Designing a nanobody against HspQ

A phenylalanine on a loop of HspQ, a heat shock protein from Alphaproteobacteria, is the landmark of this site, offering a binder an aromatic ring among charged and polar neighbours. Our binder is a nanobody of 126 residues. All structures and all changes in binding here come from computation, not from measurement.

Target sequence: MQFSETKFYIGQIINHKRFNYRGVIIDVDLSYSGTEEWYLKMAKSKPSKEQPWYYVIVNNSEIETYVAESNINIDRTGLPINHPQIYTYFDDLTSEGYILKNNNLT

Starting nanobody: QVQLQESGGGLVQAGGSLRLSCAASGGTRSIFMTAWFRQAPGKAREFAAGISFNSGYIDYEDSVKGRFTISRDNAKNTMYLQMNSLKPEDTAVYYCAAQRGGYGGGVTGEDDYDYWGKGTQVTVSS

Residues are numbered sequentially along each chain, not by an antibody scheme. Every replacement is in the binder, and each variant is compared with the baseline, the best design so far. At the outset, the binder's F32, Y57 and V107 surround that landmark, the target's F19, while its R29 and D112 form salt bridges with the target's E62 and K44.

1. Problem: Explain what F32R, G102W and D112N together do to binding. Solution: They are predicted to impair it severely. In the baseline, F32 in CDR1 rests against the target's F19 and Y21, and in CDR3, G102 grazes the target while D112 pairs with its K44. The variant has no reliable pose. Putting a charge among aromatic rings, adding bulk or neutralising a salt bridge could each be responsible.

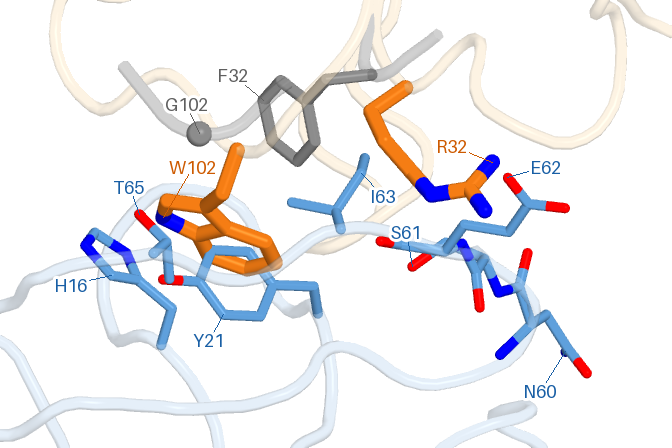
G102W and F32R, laid onto the baseline pose near the target's Y21, I63 and T65, with old side chains gray, new ones orange and target residues blue. The close-ups each come from a single predicted structure, whose polar contacts are dashed; only those that persist from model to model count as bonds in the text.

2. Problem: State whether the combination F32L, G102N and V107M is favourable or unfavourable for binding. Solution: Strongly unfavourable, by prediction. F32 and CDR3's V107 both lean on the target's F19, and their replacements remain hydrophobic, yet no convincing complex emerges. Shape may matter here, or position 102 may lack room for a side chain.

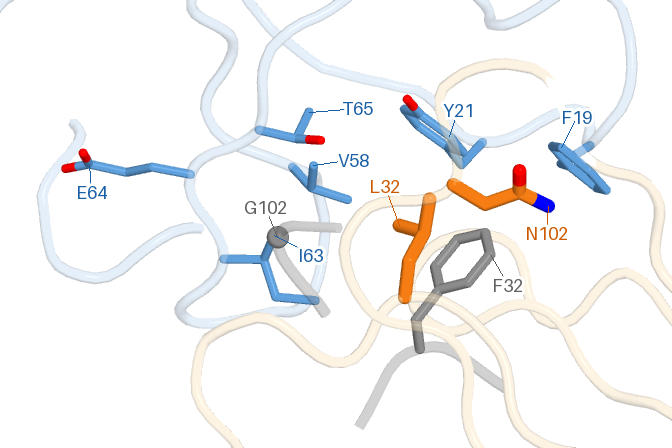
F32L and G102N with the target's F19, Y21, I63 and T65.

3. Problem: In the computational model, do R29N, V107S and D112E tighten or loosen the complex? Solution: They loosen it greatly. R29 in CDR1 holds the target's S61 and E62, and asparagine cannot keep its salt bridge. Serine offers the target's F19 less nonpolar surface than valine, and glutamate moves the charge facing its K44. With no dependable pose, we cannot apportion the loss.

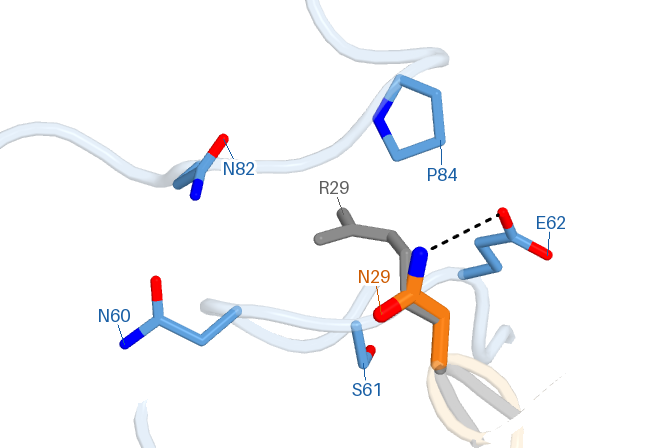
R29N beside the target's N60, S61 and E62.

4. Problem: Do F32I, G102I and G105F reduce binding to the target? Solution: Yes, the predicted reduction is large. G105 in CDR3 makes a backbone hydrogen bond with the target's M42, and G102 lies near its W38 and I63 to T65. The variant cannot be placed with confidence. Bulk at either glycine may crowd the loop, though the ring at 32 is also gone.

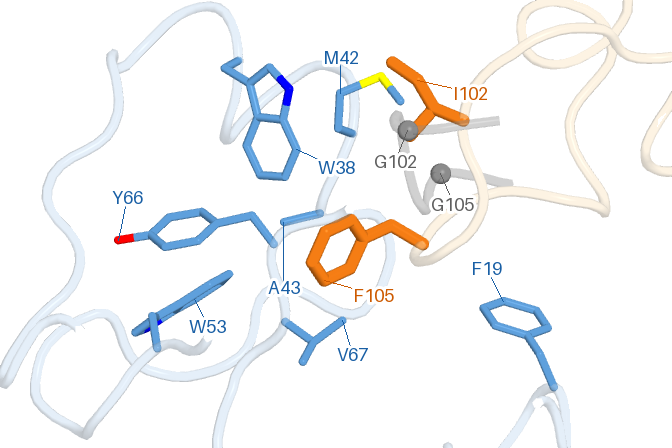
G105F and G102I among the target's F19, W38, M42 and Y66.

5. Problem: Do Y57H, G101L and G105A sacrifice binding strength? Solution: Yes, much of the predicted strength is sacrificed. Y57 in CDR2 lies against the target's R18 and F19, G101 brushes its I63, and G105 bonds to its M42. No trustworthy pose remains. Histidine is a smaller ring, and replacing glycines restricts CDR3, but these possible causes cannot be separated.

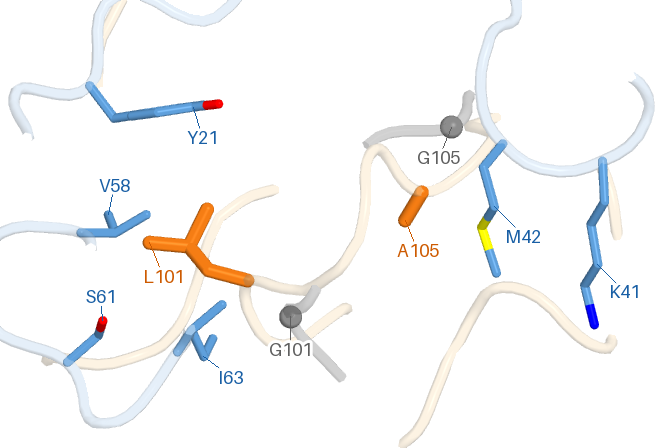
G105A and G101L near the target's M42, V58 and I63.

6. Problem: Please excuse the basic question, but what does Y57W do to affinity for the target? Solution: It reduces the predicted affinity. Tyrosine's fit against the target's R18 and F19 gives way to an uncertain pose. Because this replacement comes alone, we can infer that an aromatic ring is not enough: its size or its hydroxyl probably matters.

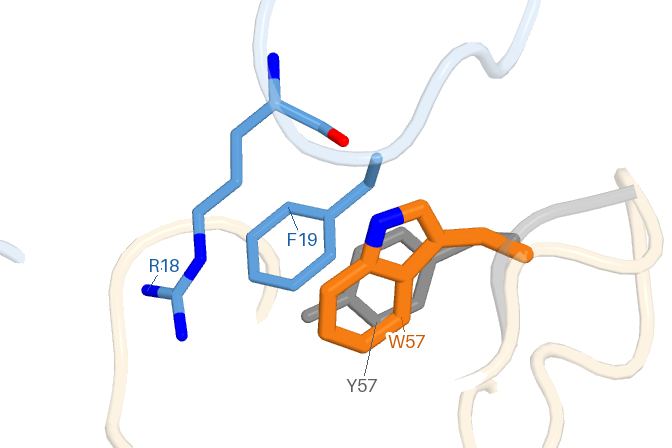
Y57W beside the target's R18 and F19.

7. Problem: Explain what G106Q does to binding. Solution: It is predicted to impair binding severely. G106 in CDR3 only skims the target's K44, yet glutamine leaves no credible complex. So slight a contact does not explain the loss. Perhaps the loop needs a backbone shape that glycine adopts easily, or has no space for a side chain.

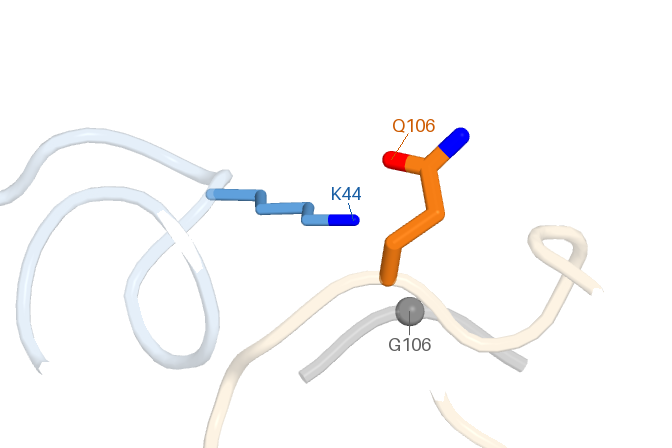
G106Q next to the target's K44.

8. Problem: State whether N54L, G102R and D111E together are favourable or unfavourable for binding. Solution: The prediction is very unfavourable. N54 in CDR2 touches the target's V58 and hydrogen-bonds to the backbone of its N60, which a leucine side chain cannot do. Arginine adds bulk at 102, and glutamate lengthens a residue at the fringe of the target's K44. The pose is unresolved, and so is the cause.

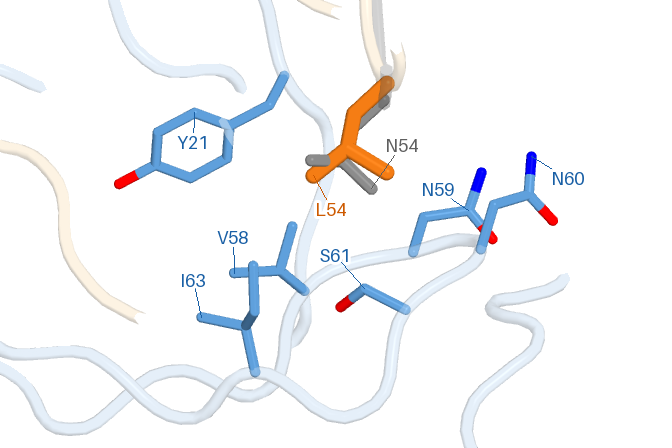
N54L with the target's V58, N59 and N60.

9. Problem: In the computational model, does Y103L tighten or loosen the complex? Solution: Neither; modelled binding is about the same. Y103 in CDR3 rests on the target's M42, whereas leucine settles against its Y21, V58, I63 and T65, with a backbone hydrogen bond to T65. Meanwhile, the binder's R29 loses its bond to the target's S61, and its N54 leaves V58. Gains and losses seem to cancel, and we keep tyrosine.

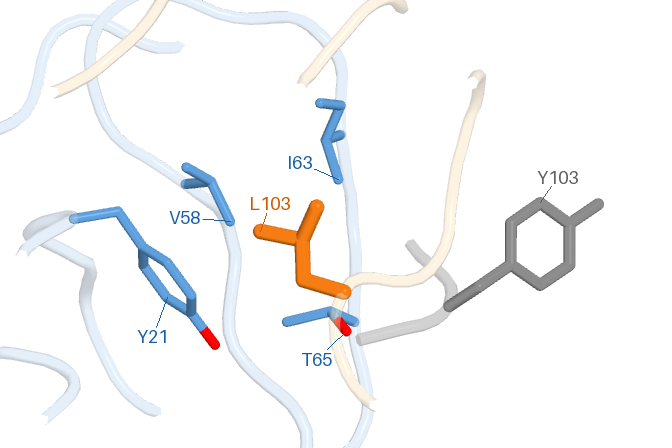
Y103L among the target's Y21, V58, I63 and T65, with the old binder laid onto the new pose.

10. Problem: Does Y57G reduce binding to the target? Solution: Yes, it sharply reduces predicted binding. Glycine removes the ring that covers the target's R18 and F19, and the binder finds no settled position. Since tryptophan also does worse, this spot appears to want something close to tyrosine's dimensions.

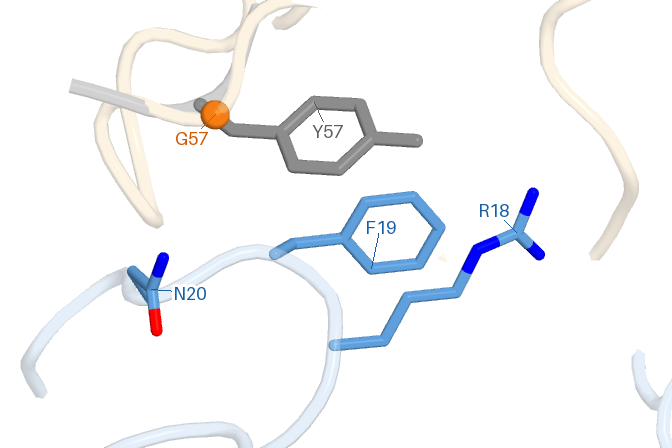
Y57G, laid onto the baseline pose near the target's R18, F19 and N20.

11. Problem: Do R29S, Y103F and G105D sacrifice binding strength? Solution: No, predicted strength improves. D105 keeps the backbone bond to the target's M42, adds one to its R18, and nestles against F19 and A43 to S45. It also hydrogen-bonds to the backbone of the target's K44 and S45 and to the S45 side chain, a natural role for a carboxylate. S29 exchanges the salt bridge with the target's E62 for a hydrogen bond and gives up S61, while F103 makes only light contact. The aspartate is the likeliest source of the gain, though it is not tested alone. All three replacements enter the baseline.

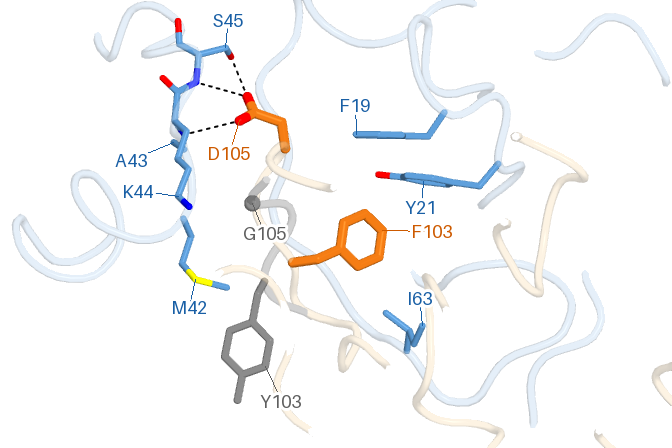
G105D and Y103F with the target's F19, M42, A43, K44 and S45.

12. Problem: Another basic question: what do S55T, F103Y and D105E do to affinity? Solution: They lower the predicted affinity. T55 in CDR2 keeps serine's contacts with the target's F19, N20 and Y21, and Y103 returns to its M42. E105 preserves aspartate's hydrogen bonds but no longer touches the target's F19. The longer acid may fit less snugly, although its companions could share the responsibility.

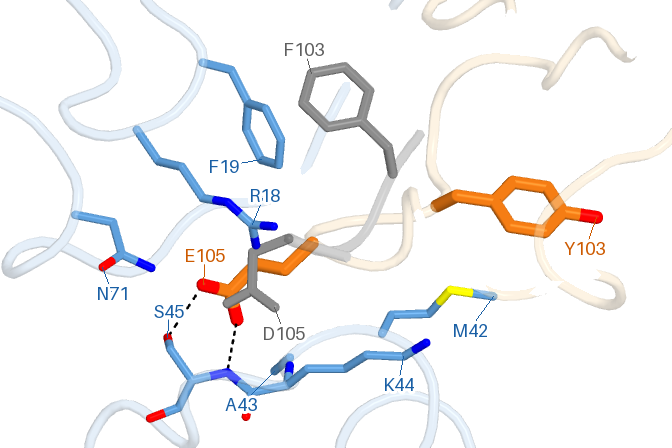
D105E and F103Y near the target's F19, M42, K44 and S45.

13. Problem: Explain what S30A does to binding. Solution: It leaves predicted binding essentially unchanged. Serine and alanine at this CDR1 position both just graze the target's I63, so the hydroxyl seems to contribute little. The baseline keeps serine.

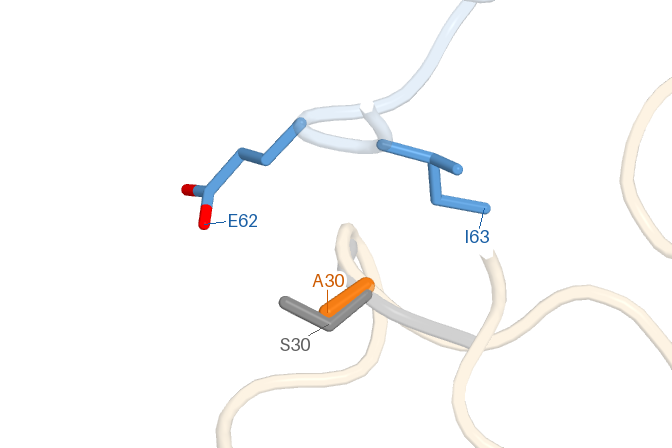
S30A beside the target's E62 and I63.

14. Problem: State whether G101R, D105W and D112E together are favourable or unfavourable for binding. Solution: Highly unfavourable in the model, which gives no firm pose. Tryptophan cannot reproduce the carboxylate bonds of D105 to the target's K44 and S45. That is a plausible cause, but arginine also fills a glycine position near the target's I63, and glutamate lengthens the salt-bridge partner of its K44.

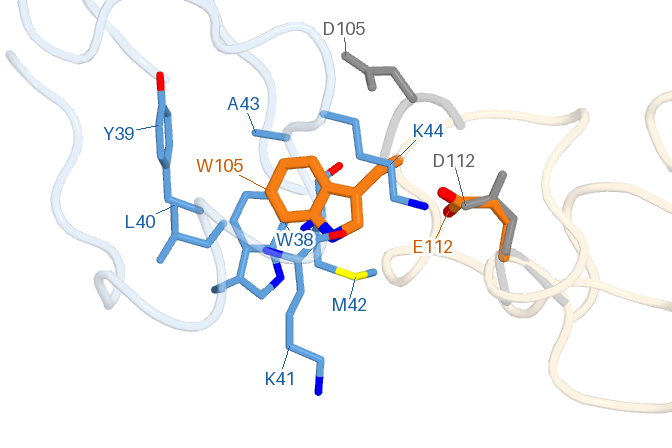
D105W and D112E, laid onto the baseline pose near the target's W38, M42, A43 and K44.

15. Problem: In the computational model, does I31T tighten or loosen the complex? Solution: Neither; the modelled strength holds. Both side chains at this CDR1 position hardly reach the target's I63. The binder's F103 gains contact with the target's T65, while its S55 slips off N20. Position 31 appears peripheral, and isoleucine stays.

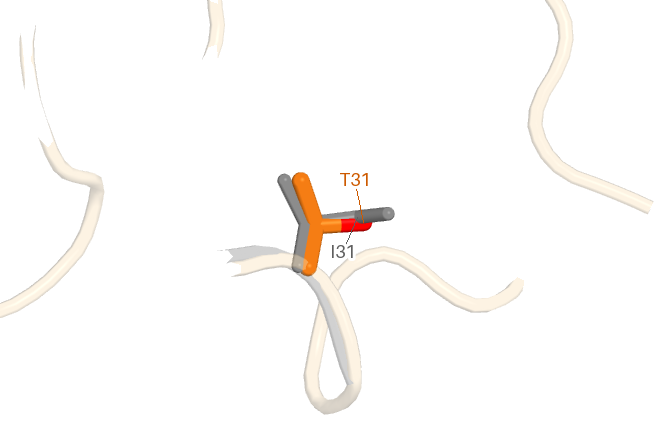
I31T, with no target residue close enough to be drawn.

16. Problem: Does S29L reduce binding to the target? Solution: Yes, predicted binding falls steeply. S29 hydrogen-bonds to the target's E62 through both side chain and backbone, whereas the leucine variant has no reliable pose. Arginine and serine can each bond to that carboxylate, so a purely hydrophobic side chain probably leaves it without a partner. The polar asparagine, tried only alongside other replacements, neither confirms nor refutes this.

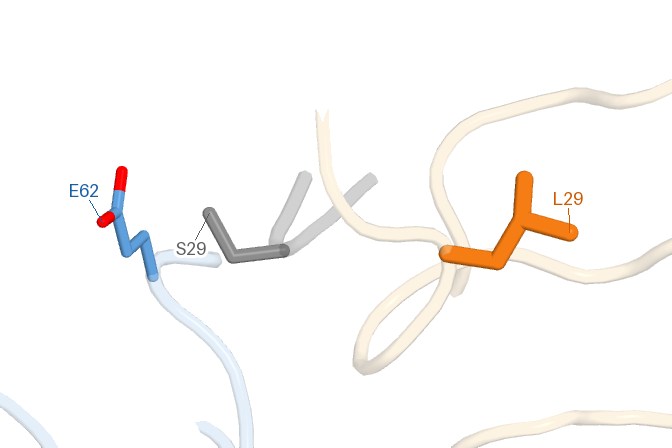
S29L, laid onto the baseline pose beside the target's E62.

17. Problem: Does G56K sacrifice binding strength? Solution: No, the computed strength improves. G56 in CDR2 has no lasting contact, while lysine lies against the target's N20, with no salt bridge evident. The binder's F32, F53 and F103 gain contact with the target's I63, V58 and T65, respectively. In exchange, its N54 and S55 lose hydrogen bonds to the target's backbone, and S55 leaves N20. Lysine may help both through its long chain and by reseating CDR2. It joins the baseline.

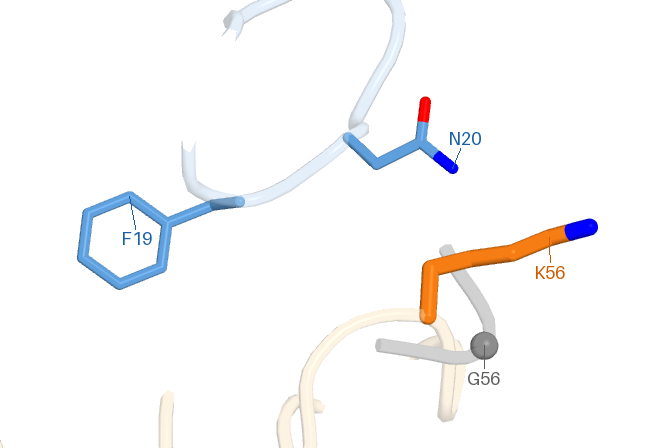
G56K with the target's F19 and N20.

The best design is therefore variant 17, carrying R29S, G56K, Y103F and G105D. It is predicted to bind far better than the starting nanobody, with moderate confidence in the modelled interface.

Final nanobody: QVQLQESGGGLVQAGGSLRLSCAASGGTSSIFMTAWFRQAPGKAREFAAGISFNSKYIDYEDSVKGRFTISRDNAKNTMYLQMNSLKPEDTAVYYCAAQRGGFGDGVTGEDDYDYWGKGTQVTVSS

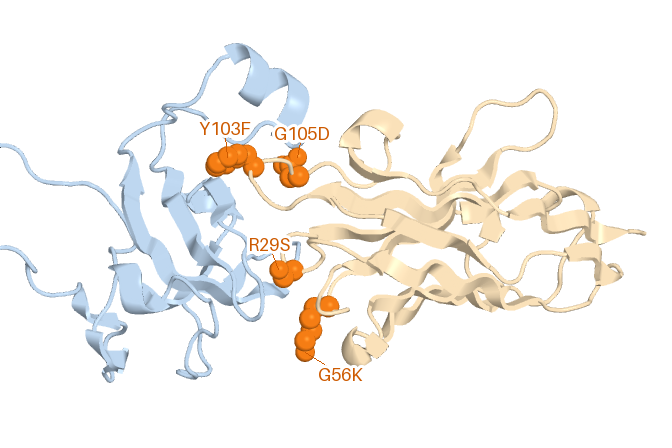
The whole final complex, with the target pale blue, the binder pale orange and side chains that differ from the start as orange spheres.

What does this target want from a binder? The predictions favour nonpolar cover for its F19, Y21 and V58, supplied by the binder's F32, F53, Y57 and V107, with tyrosine preferred at 57. They favour a hydrogen-bond donor such as serine at 29 for the target's E62, and lysine at 56 against its N20. For the target's loop from M42 to S45 they favour acids: a short one at 105, with D111 and D112 pairing with K44. Position 103 accepts more than one large side chain, and phenylalanine there meets the target's W38, T65 and Y66. Positions 30 and 31 tolerate the modest changes tried.

The predictions argue against leucine at 29, glycine or tryptophan at 57, and glutamine at 106, each tested alone. Replacing G101, G102 or F32, or putting a bulky hydrophobic residue at 105, fares badly too, but only in combinations, so that evidence is weaker. On balance, the models favour keeping the glycines at 101, 102 and 106 and adding contact at 56 and 105.